# Mutating a minibinder against a Bacillus DUF2283 protein

The target is a DUF2283 domain-containing protein from Bacillus.

Target sequence: MKRKITYDQTIDIGYIYITPSTENVSIKETIELDVNECINVDIDQENRVAGLELFAEEAEVLRHTPVYEDEYSLRLTDQDVLSTYHLSGVEFHFSKPDHQGLIGFKLVDPLK

Starting binder sequence: SEEEVAERIKKEKDEIKKKLDEPGLTSEDLDKIKKEIDELKKKFAEAIASGELKDPKIIINVAKHNGFGELKRQREQRRLEEAEAAANQ

Folding the sequences together gives this model.
């Protein structure tokens, strides 16, 4: 499965669609990560992460094709994961210990 | 007045959002709104390029406040729903 990813280099905004386009989803709210102000998360009416909005230097990684992707995960670079953050069933992976430099994520089972 | 430029862009975005919330939008209405979104992005990009917006925090706040990703997602979703409704007729 390949997710839709957009990047607008003129305003340094990128978007990663997590929910496949086959579902009709309505965005309930947008949450800014409290650990990284350059990442917003769109939450649907069922409290699932529908998409990620990346700003400024965090969006630059979207200029290039992801290294790896499957139904439950995305890897944007081959850098080592130095920190993680969990929100709404998503485990965010960062290349720096301070939750900066997003390099991927995994969708985790909310029942676990 | 970097703050004045940021506020003007925010006001234009809020007007577009109100249009997206109106009931009974047609395919023509959505195409017009798409053009308005594209024009607003161009104004934002021009403000960055000209130096009217240069403080990184202001640029990030304008982008987040305007929610271009959310608007793009909501507009695309409504076009898909309209296309499906038309195909069923």
């Amino acid at each position: 499965m390949k997710r839709k990813i957009t990047y607008d280099q003129t305003i340094d905004i990128g978007y990663i669609y997590i929910t496949p386009s086959t579902e009709n989803v309505s965005i309930k709210e947008t949450i800014e990560l409290d650990v990284n102000e350059c990442i917003n998360v769109d939450i649907d009416q069922e409290n699932r992460v529908a998409g990620l909005e990346l700003f400024a230097e965090e969006a630059e990684v979207l200029r290039h094709t992801p290294v790896y992707e499957d139904e439950y995960s995305l890897r944007l670079t081959d850098q080592d994961v130095l920190s993680t953050y969990h929100l709404s069933g998503v485990e965010f992976h960062f290349s720096k210990p301070d939750h900066q430099g997003l390099i991927g994520f995994k969708l985790v089972d909310p029942l676990k | 007045s970097e703050e004045e430029v940021a506020e003007r862009i925010k006001k234009e975005k809020d007007e577009i959002k109100k249009k997206l919330d109106e009931p009974g939008l047609t395919s023509e209405d959505l195409d017009k709104i798409k053009k308005e979104i594209d024009e607003l992005k161009k104004k934002f990009a021009e403000a960055i390029a000209s130096g009217e917006l240069k403080d990184p925090k202001i640029i990030i706040n304008v982008a987040k406040h305007n929610g271009f990703g959310e608007l793009k997602r909501q507009r695309e979703q409504r076009r898909l729903e309209e296309a499906e409704a038309a195909a069923n007729q």

All structures and binding outcomes here are computed predictions, and none has been measured.

## Round 1: E70S

Binder E70, on helix 4, only grazes target I27, T30, D42 and E53. Is E70S predicted to outperform the starting sequence at binding?

Result: No, it underperforms. The variant has no reliable modelled placement, so contacts cannot explain the drop. The start remains the parent sequence, the best design so far.

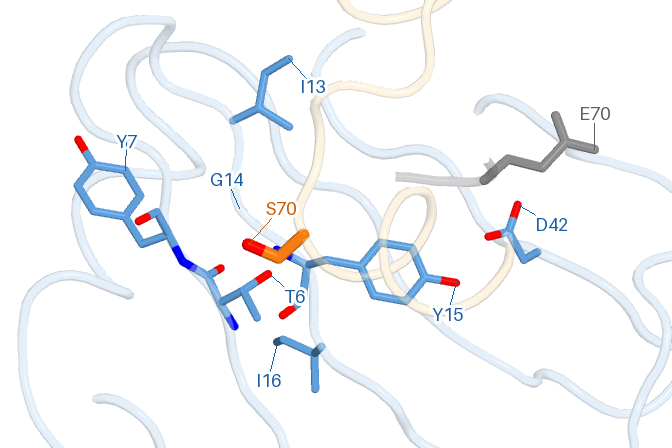
E70S laid onto the earlier pose, with the old side chain gray, the new one orange and target residues, including Y15 and D42, blue. Here and below, any dashes link polar atoms that lie close in one sampled model; the discussion ignores those that don't recur across predictions.

## Round 2: Q77T

Binder Q77, on helix 4, rests against target loop residue N24 and hydrogen-bonds to it. Is Q77T a gain, a loss or neutral for predicted binding?

Result: A large gain, and it enters the parent sequence. T77 contacts target V25 and hydrogen-bonds to its backbone. Binder R73 adds hydrogen bonds to the backbones of target T19 and A50, and binder I60 meets target F55, while binder F68 leaves target I13. The shorter threonine may let the helix settle closer to the loop.

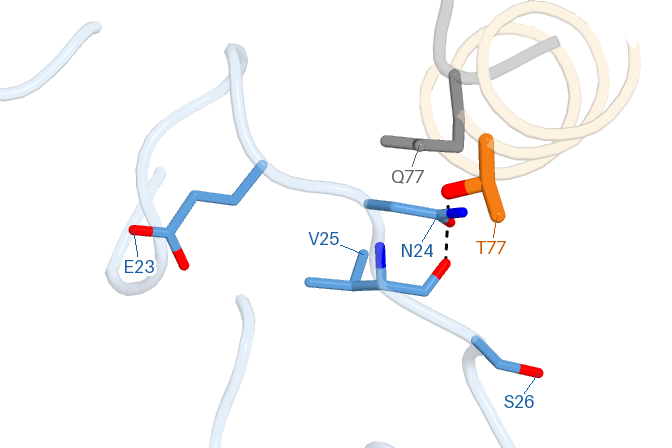
Q77T beside target E23, N24, V25 and S26.

## Round 3: R73F

Besides making those backbone bonds, binder R73 on helix 4 lies against target Y15, Y17, T19, V25, I27 and A50. Would R73F be expected to bind better or worse than the parent sequence?

Result: Far worse, and R73 stays. No dependable complex emerges. Phenylalanine cannot donate arginine's side-chain hydrogen bonds, which is a likely cause.

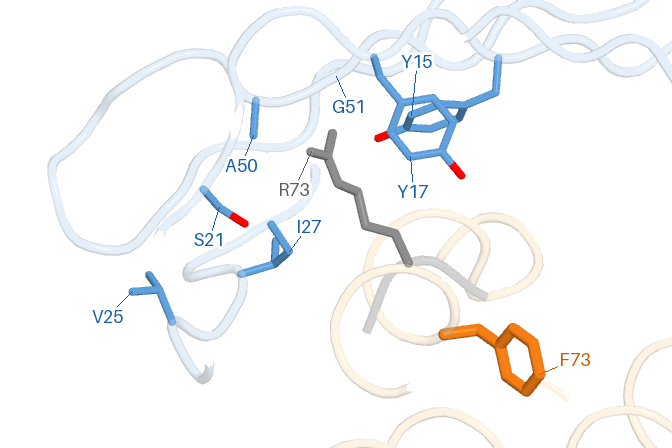
R73F among target Y15, Y17, V25, I27 and A50.

## Round 4: F68S

Binder F68, on helix 4, touches target I11 and hydrogen-bonds through its own backbone to target E53. Is the F68S variant a weaker or stronger predicted partner?

Result: Much weaker, it appears, so F68 stays. The variant's position is uncertain, but a small polar serine probably cannot cover the hydrophobic isoleucine as the ring does.

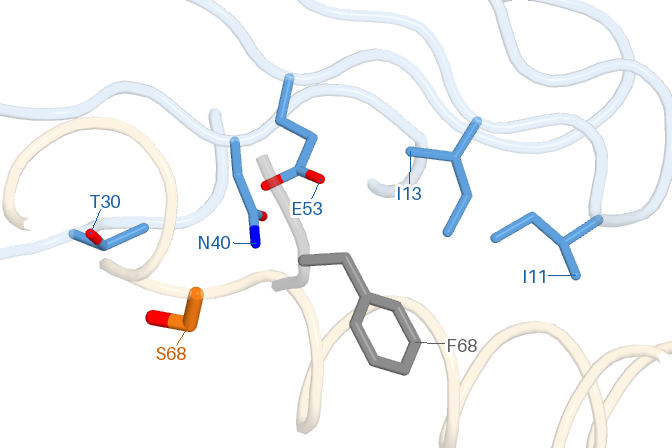
F68S laid onto the earlier pose, near target I11, I13 and E53.

## Round 5: I60L

Binder I60, on helix 3, leans on target F55. Is I60L positive, negative or null for predicted affinity?

Result: Positive, most likely, and it joins the parent sequence. L60 keeps target F55 and also reaches target E37 and C38, although binder R73 loses target V25. Moving the side-chain branch outward seems to fit this patch better.

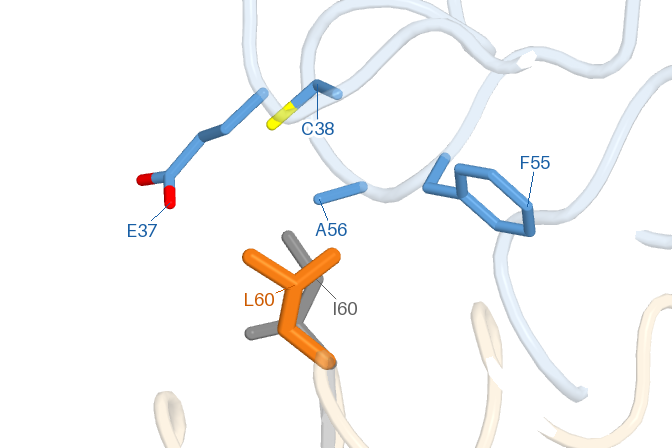
I60L with target E37, C38, F55 and A56.

## Round 6: F68S

With L60 in place, binder F68 still meets target I11 and E53. Is F68S a predicted upgrade over this parent sequence?

Result: No, it is a steep downgrade and is dropped. S68 keeps the backbone bond to target E53 but loses target I11. Binder K41 no longer nestles against target D8, and binder R73 loses its packing with target Y15 and its bond to target A50. Removing the ring may loosen the wider interface.

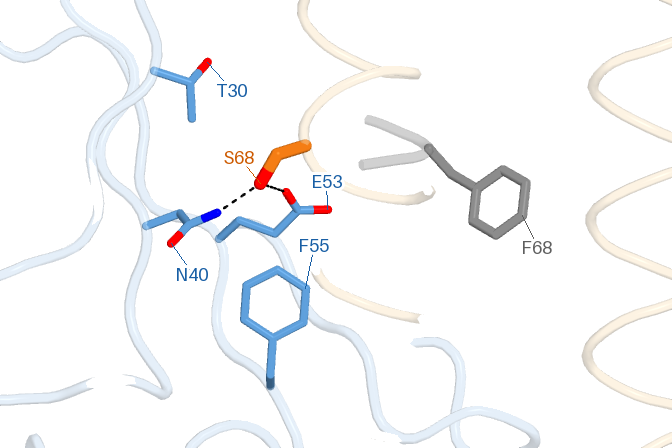
F68S with the old binder laid onto the new pose, near target T30, N40, E53 and F55.

## Round 7: F68L

Leucine replaces the binder ring that sits against target I11. Is F68L predicted to outperform the parent sequence?

Result: No, it underperforms badly, and F68 remains. L68 also holds the backbone bond to target E53 while losing target I11. Hydrophobic character alone seems insufficient without the ring's reach and shape.

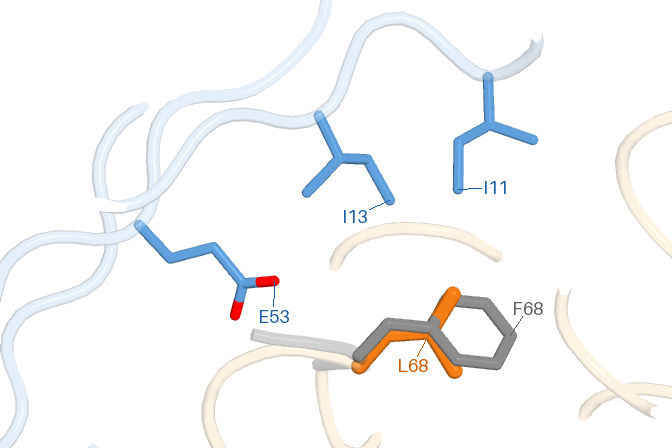
F68L beside target I11, I13 and E53.

## Round 8: R73F

Binder R73 now contacts target Y15, Y17, I27 and A50, and bonds to the target backbone at T19 and A50. Is R73F a predicted gain, loss or neutral change here?

Result: A large loss, leaving the parent sequence unchanged. Again the binder cannot be placed reliably. Nearby target tyrosines apparently do not make an aromatic ring a substitute for a long hydrogen-bond donor.

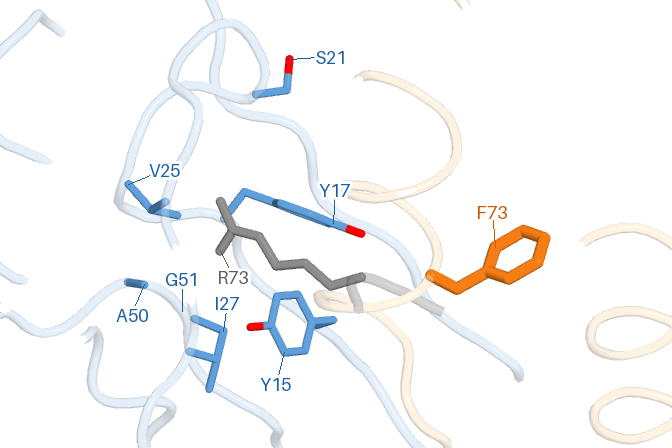
R73F with target Y15, Y17, I27 and A50.

## Round 9: F44Y

Binder F44, on helix 2, presses against target I11. Would F44Y be expected to bind better or worse than the parent sequence?

Result: Far worse, so F44 stays. There is no trustworthy arrangement to inspect. Tyrosine adds only a hydroxyl, which may be crowded or lack a polar partner at this hydrophobic contact.

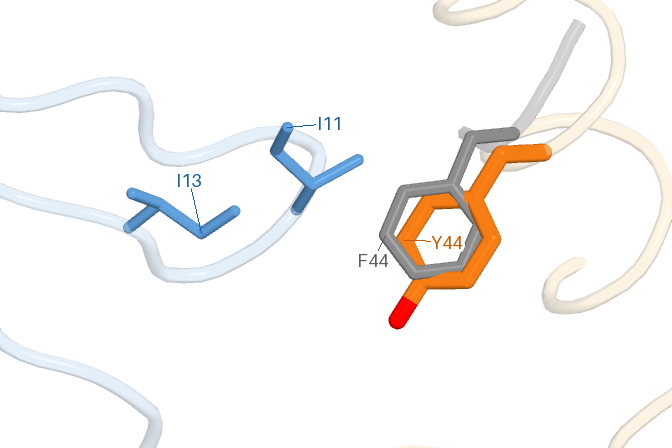
F44Y near target I11 and I13.

## Round 10: L60Y

Binder L60 sits against target E37, C38 and F55. Does L60Y make a weaker or stronger predicted partner?

Result: Much weaker, it appears, and it is set aside. Its binding geometry is unresolved. A rigid aromatic ring may be too bulky for the space leucine fills.

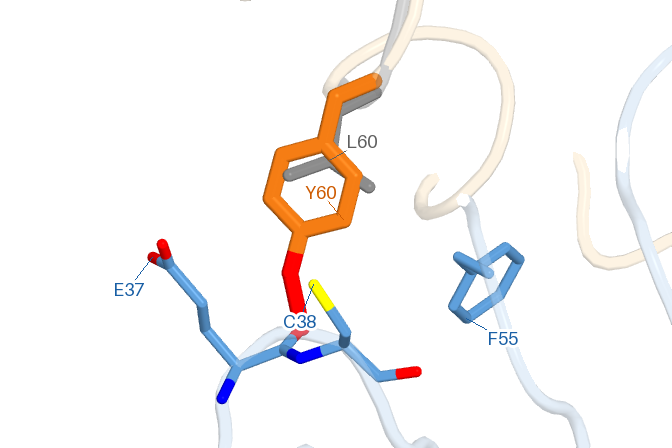
L60Y beside target E37, C38 and F55.

## Round 11: L60W

Tryptophan replaces the same binder leucine next to target E37, C38 and F55. Is L60W positive, negative or null for predicted affinity?

Result: Strongly negative, most likely, so L60 stays. W60 keeps target F55 but trades target E37 and C38 for D12 and A56. Binder A63 loses target I13, and binder E70 comes close to the similarly charged target D42. The large ring probably shifts the binder's seating.

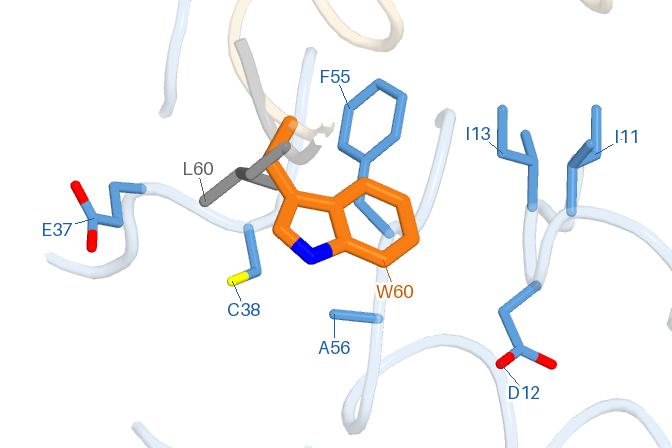
L60W among target D12, E37, C38, F55 and A56.

## Round 12: E70S

In the parent sequence carrying T77 and L60, binder E70 lies against target D42, and its backbone hydrogen-bonds to target E53. Is E70S a predicted upgrade?

Result: Yes, it is an upgrade and is carried forward. S70 keeps the backbone bond and adds a hydrogen bond to target D42, plausibly also relieving repulsion between two acids. The same mutation loses in round 1, where E70 only skims the target, so its value seems to depend on how the intervening mutations seat the helix.

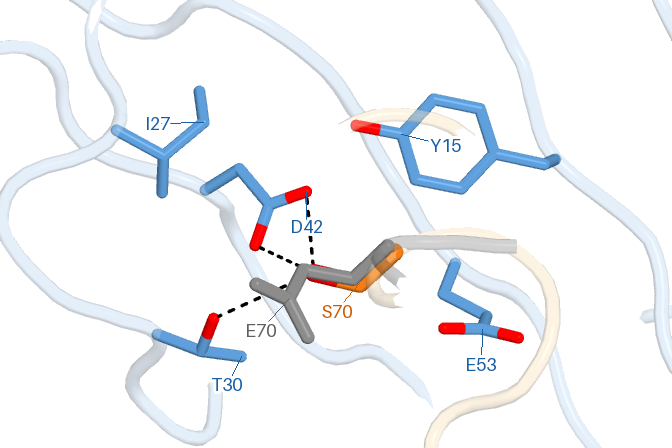
E70S with target Y15, I27, T30, D42 and E53.

## Round 13: F44R

Arginine replaces binder F44, whose ring contacts target I11. Is F44R predicted to outperform the new parent sequence?

Result: No, it falls far short and is discarded. No convincing complex is modelled. As with tyrosine, a longer side chain with a polar tip seems ill suited to this nonpolar spot.

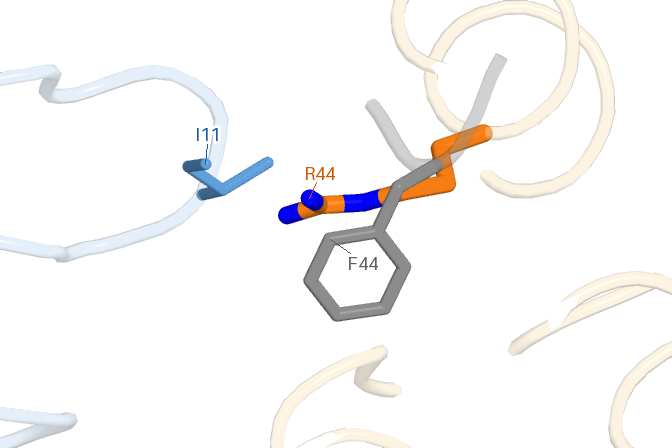
F44R laid onto the earlier pose, beside target I11.

## Round 14: K64F

Binder K64, on helix 3, lies along target E32 and F55, forms a salt bridge with E32 and hydrogen-bonds to the backbone of target E37. Its own backbone bonds to target N40. Is K64F a gain, a loss or neutral for predicted binding?

Result: A large loss, and K64 stays. F64 touches target E32 and N40 and keeps the N40 bond, but the salt bridge, E37 bond and F55 contact disappear. Losing the charged tip in this acidic region probably contributes.

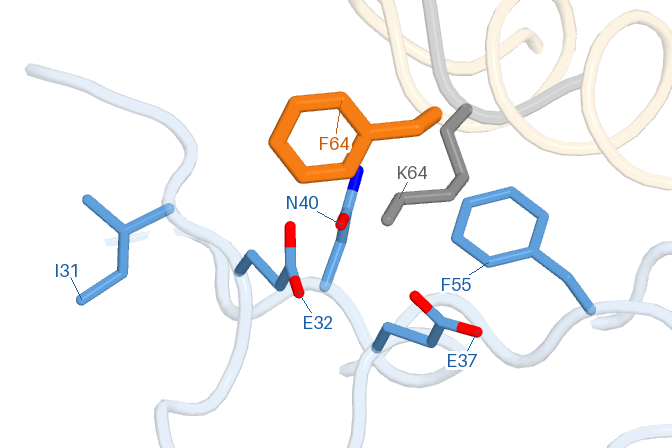
K64F near target E32, E37, N40 and F55.

## Round 15: K64R

Arginine replaces the binder lysine that engages target E32, E37, N40 and F55. Would K64R be expected to bind better or worse than the parent sequence?

Result: Far worse, so lysine is retained. R64 preserves the interactions with target E32, E37 and F55, and bonds to target N40 through its side chain instead of its backbone. However, binder R73 loses contact with target A50 and its bonds to the target backbone at T19 and A50. Charge alone seems insufficient, and the larger group may displace helix 4.

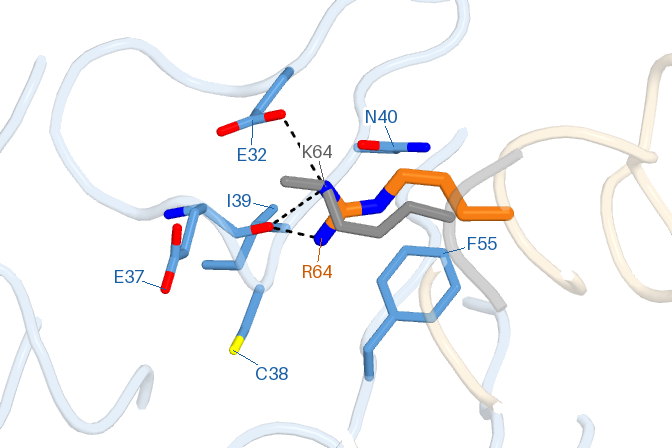
K64R among target E32, E37, N40 and F55.

## Round 16: A45V

Binder A45, on helix 2, lightly brushes target T10 and I11. Is the A45V variant a weaker or stronger predicted partner?

Result: Much weaker, it appears, and A45 stays. With no reliable placement, the cause is unclear, though valine's branch may crowd the target loop or destabilize the helix.

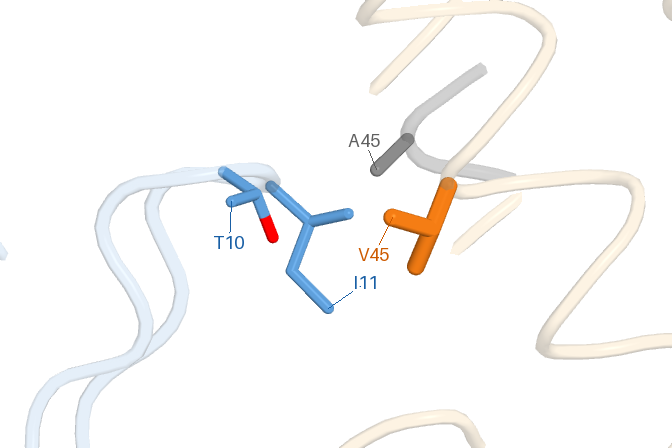
A45V beside target T10 and I11.

## What this target wants from a binder

The best design carries Q77T, I60L and E70S. It is predicted to bind far better than the start, and its interface is modelled with confidence.

Final sequence: SEEEVAERIKKEKDEIKKKLDEPGLTSEDLDKIKKEIDELKKKFAEAIASGELKDPKIILNVAKHNGFGSLKRQRETRRLEEAEAAANQ

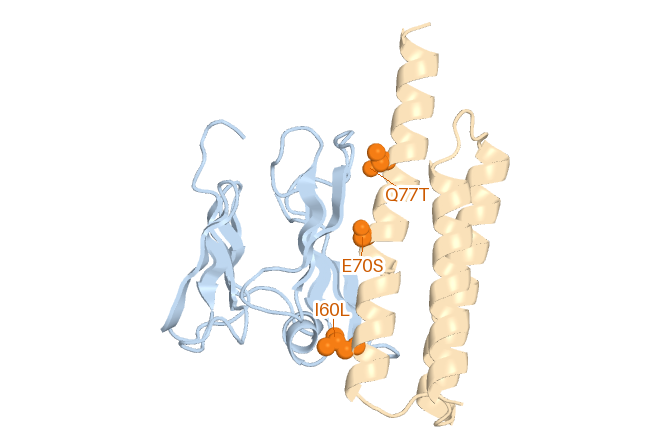
The final complex, with the target pale blue, the binder pale orange and the side chains changed by I60L, E70S and Q77T as orange spheres.

On binder helix 4, the predictions favor arginine at 73, bonding to the backbones of target T19 and A50, and threonine at 77, bonding to the backbone of target V25. Serine at 70 suits target D42 with T77 and L60 present, though not in the starting sequence. Phenylalanine is favored over serine or leucine at 68, although the final model shows only its backbone bond to target E53, leaving the ring's role uncertain.

On binder helix 3, they favor leucine at 60 against target E37, C38 and F55, and lysine at 64 paired with target E32. On helix 2, they favor phenylalanine at 44 against target I11 and a small alanine at 45. Binder K41 forms a salt bridge with target D8, but no mutation tests it.

The predictions argue against bulky aromatics at binder position 60, phenylalanine at 64 or 73, and polar tips at 44. Even the modest changes K64R, F44Y and A45V fare far worse, suggesting that exact shape matters alongside chemical class.